# Changing a nanobody against excinuclease ABC subunit C

Target, bacterial excinuclease ABC subunit C: MFYTYIIYSESTDSYYTGYTSVGVESRVAKHNKGGNRSTKSGIPWQVVYCKSLRSKTEAIKWENFIKDQKSRQFIEKLINSEENECDIAQQ

Starting nanobody, numbered sequentially: DVQLVESGGGVVQPGGSLRLSCVASGYTGIFYLMGWYRQAPGKEREKVAHILLSGSTSYADSAKGRFTISRDESKNTVYLQMNSLRPEDTAAYYCRADAVDSPDAYWGQGTLVTVSS

This is the structural model for those sequences.
């Protein structure tokens, strides 16, 4: 199973979009331990969006589409959408 | 102004098939998601299926194996092929489309599907 995810940093008030072929929790723990250069400055991160996709190619395409919009409003729309698979309370 | 127009609904016997179509007009961009929802009398509207711009599809459990969503190459028309129809599939079926730059989803007026003997 492959996932596209979005994480949020309260300290920087910013989002980061990624994909993973492993569990989203495991991937975000790596971000929070400083294992990714792009996200170090925003530690700690919390998961706000998950979407499962059936292939690595589809997860990367969805990740790239989200990034290409360069739109905070679009990210927040996705977080609040019914297609968000996060098991946390919907906001 | 954006319009979504559904067609293909009707009355069919159990075990029958219907193909729904939805044509979007009045939008100059691209919808990143199109899909089908349904609402039976006395029930809340529920997802049936959606398709992302990438071609990825998602189905409600009740639709898996019986329904197929697809989208034409223009990205303005979405279809729902409904096979092995059951009485519990009786509902108004609504087309949904989501655009990046719009805060709300667009909805069609609905097309009625009745499955009865």
């Amino acid at each position: 199973m492959f996932y596209t995810y979005i994480i949020y940093s309260e300290s920087t008030d910013s989002y980061y979009t990624g994909y993973t072929s492993v569990g989203v929790e495991s991937r975000v723990a790596k971000h929070n331990k400083g294992g990714n250069r792009s996200t170090k400055s925003g530690i700690p991160w919390q998961v706000v969006y998950c979407k499962s996709l059936r292939s690595k190619t589809e997860a990367i395409k969805w990740e790239n589409f989200i990034k290409d919009q360069k739109s905070r409003q679009f990210i927040e729309k996705l977080i609040n959408s019914e297609e968000n698979e996060c098991d946390i309370a919907q906001q | 102004d954006v319009q979504l127009v559904e067609s293909g609904g009707g009355v069919v016997q159990p075990g029958g098939s219907l193909r729904l179509s939805c044509v979007a007009s009045g939008y100059t961009g691209i919808f990143y998601l199109m899909g089908w929802y349904r609402q039976a009398p006395g029930k809340e509207r529920e997802k049936v299926a959606h398709i992302l711009l990438s071609g990825s599809t998602s189905y409600a459990d009740s639709a898996k194996g019986r329904f197929t969503i697809s989208r034409d190459e223009s990205k303005n028309t979405v279809y729902l092929q409904m096979n092995s129809l059951r009485p519990e599939d009786t509902a108004a079926y609504y087309c949904r489309a989501d655009a990046v730059d719009s805060p709300d989803a667009y909805w069609g007026q609905g097309t009625l599907v009745t499955v009865s003997s």

All structures and binding outcomes here come from computer models of the complex, not from measurements.

## Step 1: Y32I and V100A

The parent, the best design so far, is the starting nanobody, whose placement and contacts are uncertain. What follows from shrinking its Y32 (CDR1) and V100 (CDR3)?

Prediction: The pair is expected to reduce affinity and is dropped. Placement remains uncertain, so contacts offer no explanation.

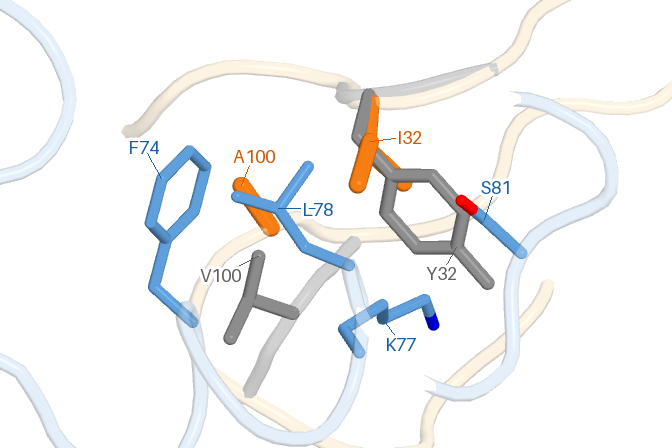
Y32I and V100A near target F74, K77 and L78, with the old binder overlaid on the new pose (old side chains gray, new orange, target blue). The close-ups each come from a single predicted structure, whose polar contacts are dashed; the text follows the consensus of the predictions, so the two can differ.

## Step 2: Y32I

Does replacing only the binder's aromatic Y32, whose contacts are unknown, go differently?

Prediction: This too is expected to reduce affinity, and the parent stays. Tyrosine seems preferable, though neither model is reliable enough to show why.

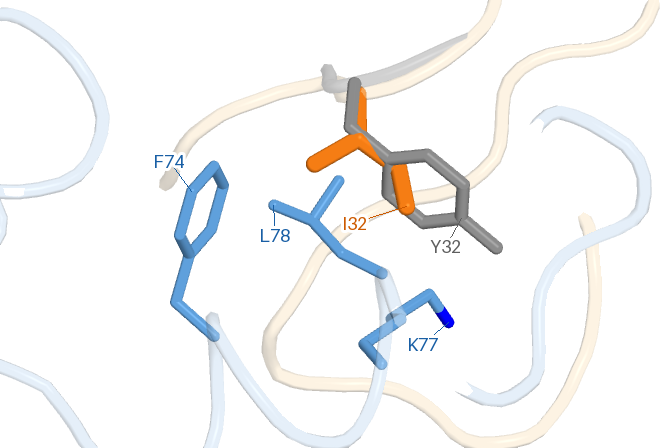
Y32I near target F74, K77 and L78, with the old binder overlaid on the new pose.

## Step 3: G55F

Binder G55 (CDR2) has no side chain or established contacts. What does adding a ring do?

Prediction: It is expected to enhance affinity greatly, making this the new parent. A well-defined complex emerges, with F55 against target L53, E58 and K61. The ring probably anchors CDR2 on the leucine and the charged residues' hydrocarbon stems.

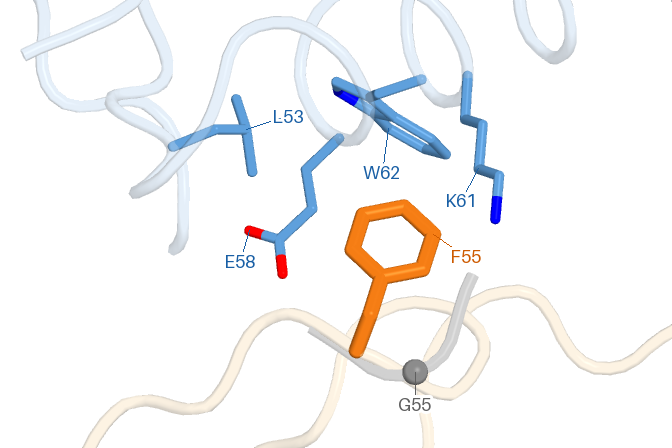
G55F beside target L53, E58, K61 and W62.

## Step 4: F55H and S58R

In CDR2, F55 rests against target L53, E58 and K61, while S58 grazes target E83. How do histidine and arginine compare?

Prediction: Expected to reduce affinity sharply, the pair is discarded. The binder's position becomes uncertain, perhaps because the smaller, more polar ring anchors poorly, though arginine may contribute.

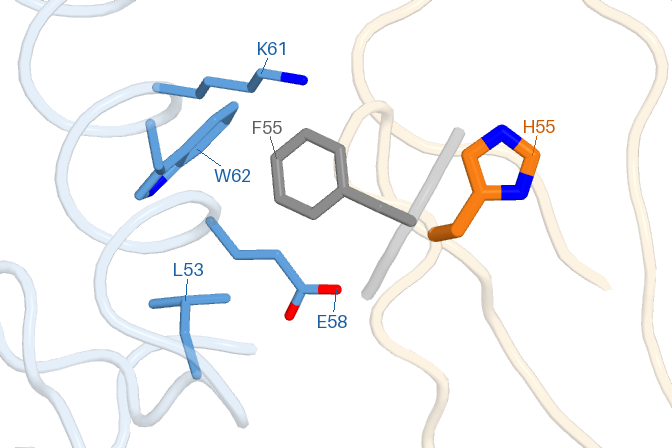
F55H beside target L53, E58, K61 and W62.

## Step 5: I30L and A99P

Binder I30 (CDR1) touches target F65, and the backbone of A99 (CDR3) hydrogen-bonds to target K77. What happens with leucine and proline?

Prediction: Affinity is expected to stay about the same, so the parent remains. Both contacts survive, although binder L52 leaves target K51. A backbone bond plausibly depends little on the side chain.

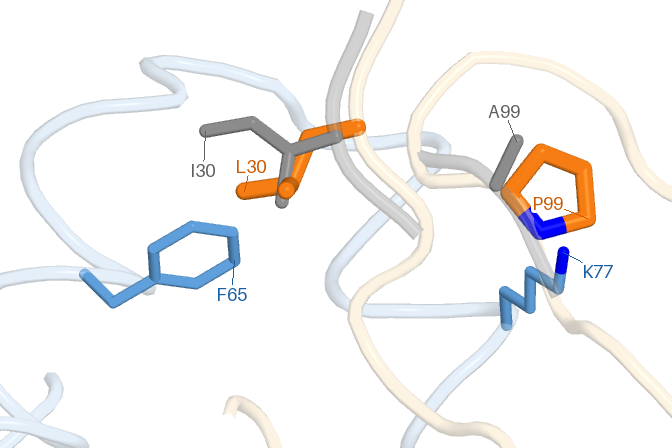
A99P and I30L with target F65 and K77.

## Step 6: L33I and F55M

Binder L33 (CDR1) lies against target E83, and F55 covers target L53, E58 and K61. What if both change but stay hydrophobic?

Prediction: Together they are expected to reduce affinity greatly and are rejected. No reliable placement remains. Flexible methionine may substitute poorly for a flat ring, but L33I could also matter.

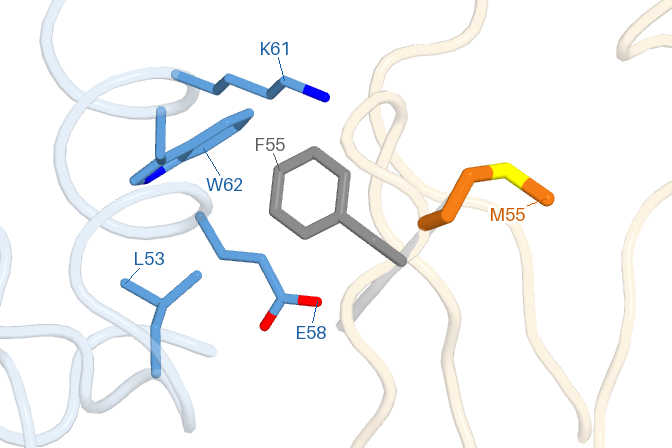
F55M near target L53, E58, K61 and W62.

## Step 7: L52D and F55L

Binder L52 (CDR2) meets target K51 and W62, and F55 meets target L53, E58 and K61. How do aspartate and leucine fare?

Prediction: They are expected to reduce affinity steeply, and the parent stands. D52 forms a salt bridge with target K51, and binder S58 hydrogen-bonds to target E83. However, L55 finds no lasting contact, and binder positions 52 and 53 both leave target W62. The lost packing apparently outweighs the polar gains.

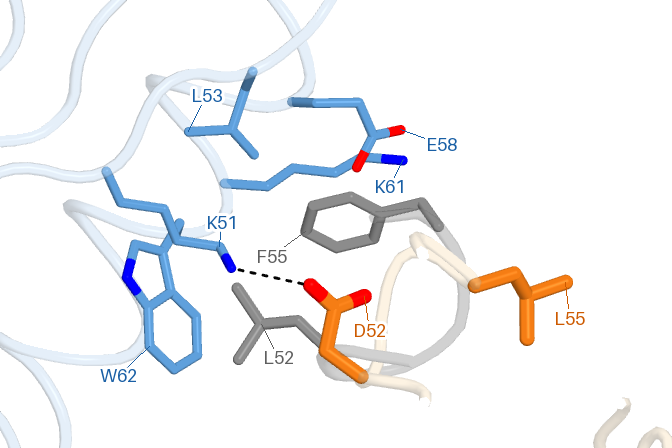
F55L and L52D near target K51, L53, E58, K61 and W62.

## Step 8: Y32L and F55N

Binder Y32 nestles among target W62, F65, F74, K77 and L78, while F55 lies on target L53, E58 and K61. What does removing both rings do?

Prediction: This is expected to reduce affinity heavily and is not kept. L32 retains only target F74 and K77, and N55 has no stable partner. The binder shifts, gaining and losing contacts around target E82 and E83, probably because smaller side chains cannot hold the original arrangement.

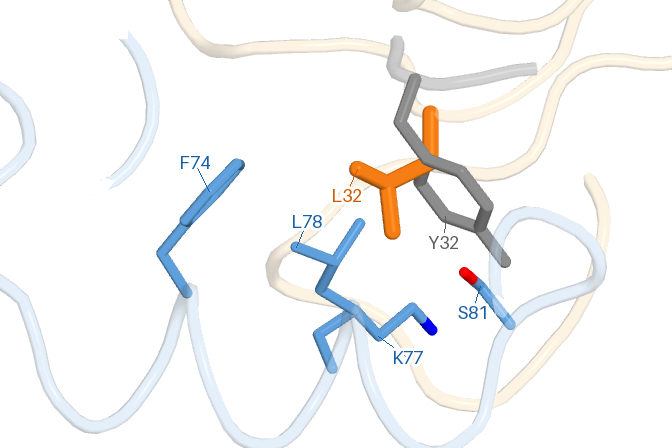
Y32L near target F74, K77 and L78, with the old binder overlaid on the new pose.

## Step 9: L52I and S56D

In CDR2, L52 contacts target K51 and W62, while S56 brushes target K51, S52 and L53. What do isoleucine and aspartate bring?

Prediction: The changes are expected to enhance affinity and give the new parent. I52 preserves leucine's contacts, while D56 settles against target K51 and L53, forming a salt bridge with the lysine. Binder D98 pairs with target K77, though binder Y37 and H50 lose hydrogen bonds to target E82 and E83. Adding complementary charge while keeping the packing may explain the gain.

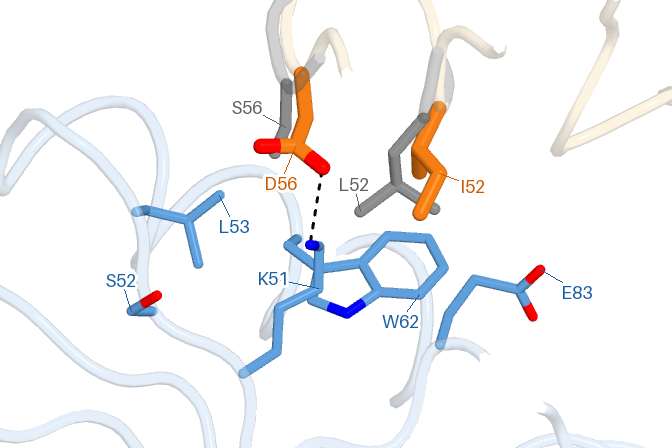
S56D and L52I with target K51, S52, L53 and W62.

## Step 10: Y32E and D98P

Binder Y32 occupies the patch around target W62, F65 and F74, and D98 (CDR3) forms a salt bridge with target K77. What follows from glutamate and proline?

Prediction: The combination is expected to reduce affinity drastically and is dropped. Placement becomes unreliable. Charge probably suits this hydrophobic patch poorly, and proline cannot form the salt bridge.

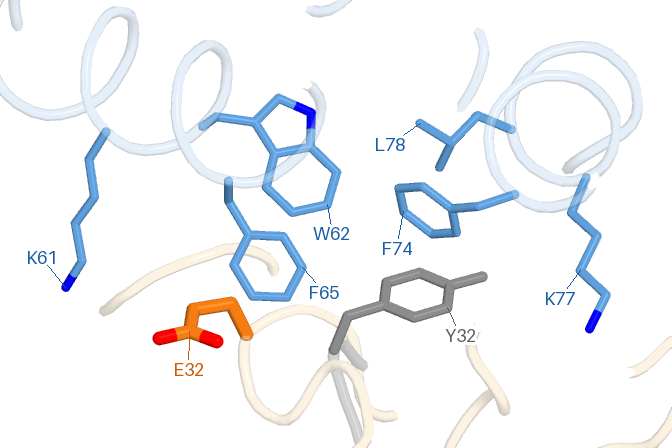
Y32E among target W62, F65, F74, K77 and L78.

## Step 11: L53G and V100L

Binder L53 (CDR2) touches target W62 and F65, while V100 touches target F65, Q69 and F74. What if one shrinks and the other grows?

Prediction: Doing both is expected to reduce affinity greatly, so the parent stays. The complex becomes ill-defined. Glycine may leave a gap, or leucine may crowd its site.

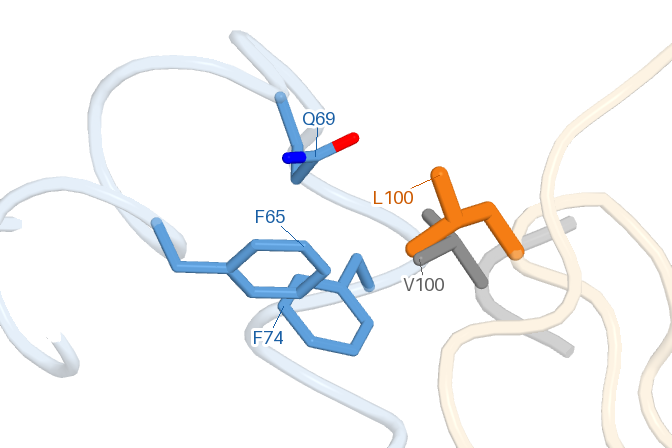
V100L beside target F65, Q69 and F74.

## Step 12: I30T and H50R

Binder I30 contacts target F65, and H50 (CDR2) rests against target E83. How do threonine and arginine perform?

Prediction: Expected to enhance affinity, they are carried forward as the new parent. T30 still meets target F65, and R50 adds a salt bridge to target E83. That bridge may outweigh arginine's closeness to the positive target K51 and the loss of binder D98's bridge to target K77.

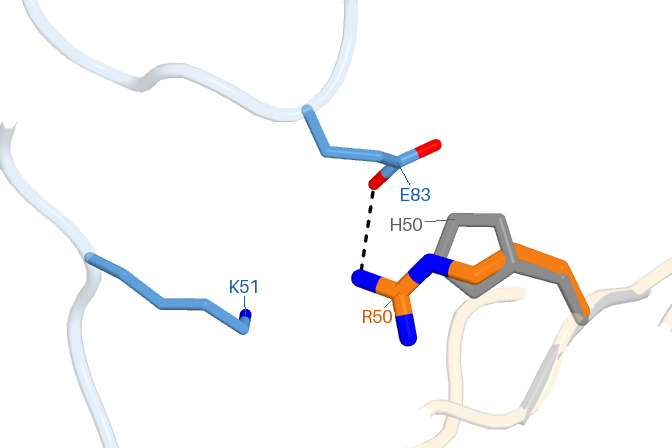
H50R with target K51 and E83.

## Step 13: R50H and V100L

Binder R50 pairs with target E83, and V100 sits against target F65, Q69 and F74. What does restoring histidine alongside a longer residue 100 do?

Prediction: The two are expected to reduce affinity markedly and are discarded. H50 touches target E83 without a salt bridge, though binder R96 gains one there. Binder D56 loses packing against target K51 and approaches the like-charged target E58. These shifts may be costly, while L100 keeps valine's partners, leaving its role unclear.

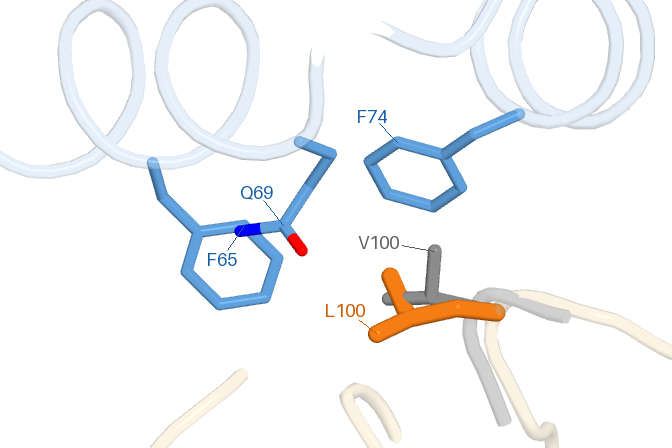
V100L against target F65, Q69 and F74.

## Step 14: T30P and L53F

Binder T30 touches target F65, and binder L53 touches target W62 and F65. How do proline and phenylalanine compare?

Prediction: This pair is expected to reduce affinity, leaving the parent in place. F53 keeps leucine's partners, but P30 loses steady contact. Binder Y32 also leaves target K77, while binder D98 regains its bridge there. Weaker CDR1 packing is a possible cause.

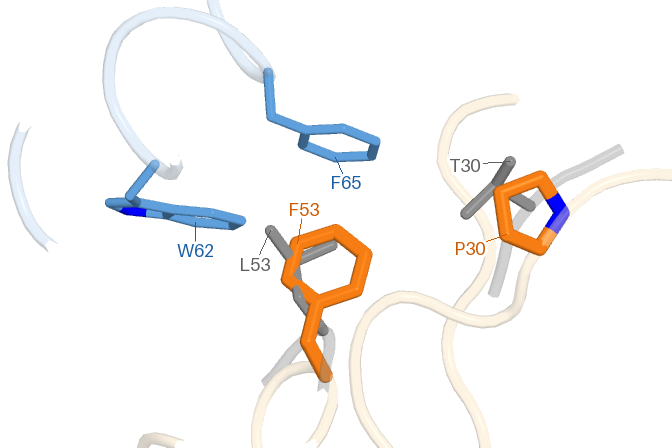
L53F and T30P near target W62 and F65.

## Step 15: Y32R and D98V

Binder Y32 spans target W62, F65, F74, K77 and L78, whereas D98 only skims target K77. What happens with arginine and valine?

Prediction: They are expected to reduce affinity severely and are rejected. The binder has no dependable position. Since D98 made little contact, replacing the ring with a charge is the likelier cause.

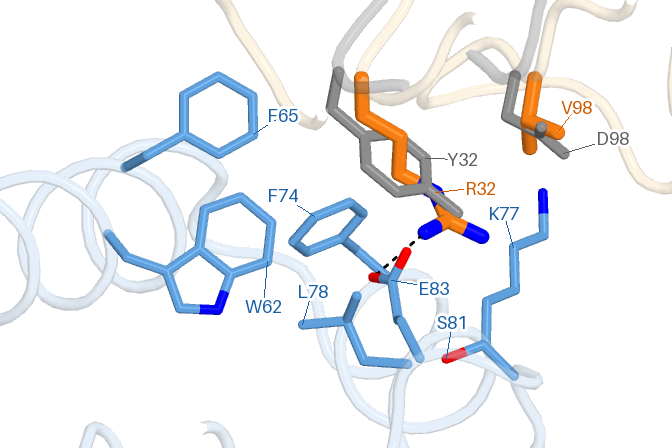
Y32R and D98V near target W62, F65, F74, K77 and L78.

## Step 16: R50S

Binder R50 forms a salt bridge with target E83 but lies near the like-charged target K51. What does serine alone do?

Prediction: It is expected to reduce affinity, so arginine stays. S50 makes no persistent contact, and binder D56 loses packing against target K51. Arginine's reach and charge seem worth the nearby repulsion.

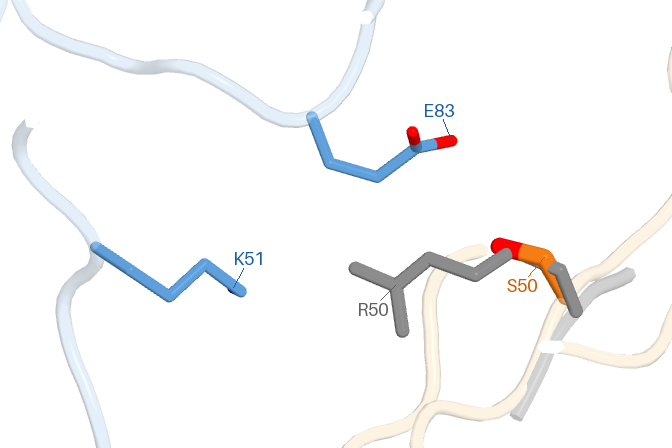
R50S near target K51 and E83.

## The overall best design

The design from step 12 carries I30T, H50R, L52I, G55F and S56D. Together these changes are expected to enhance affinity greatly over the start, with a confidently modelled interface.

Final sequence: DVQLVESGGGVVQPGGSLRLSCVASGYTGTFYLMGWYRQAPGKEREKVARIILSFDTSYADSAKGRFTISRDESKNTVYLQMNSLRPEDTAAYYCRADAVDSPDAYWGQGTLVTVSS

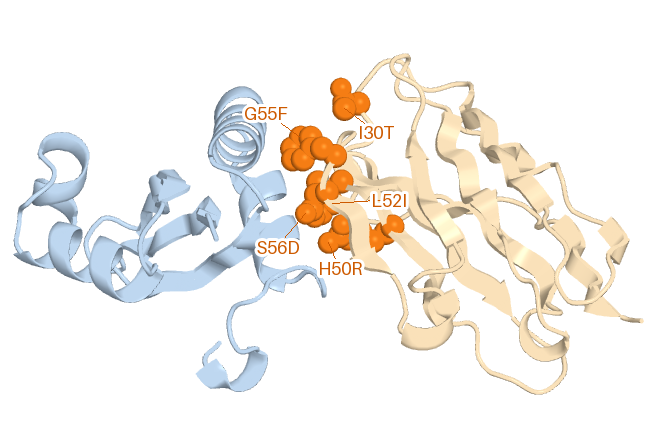
The final complex, with the target pale blue, the binder pale orange and the changed side chains as orange spheres.

## What this target wants

The predictions favor two aromatic anchors on the binder: F55 against target E58 and K61, and Y32 among target W62, F65, F74, K77 and L78. Aliphatic binder residues I52, L53 and V100 surround the target's aromatic patch, and position 30 can reach target F65 with threonine, isoleucine or leucine.

They also favor complementary charges: binder D56 with target K51, and binder R50 with target E83. In the final model, binder framework residues K47 and Y37 engage target E83 and E82 respectively, and binder R96 pairs with target E82. Binder A99 and S102 make backbone hydrogen bonds to target K77.

The models argue against replacing either anchor ring, shortening R50, or trading hydrophobic packing for a salt bridge. Binder changes L53G, L53F, T30P and V100L also warrant caution, although each was tested only alongside another change.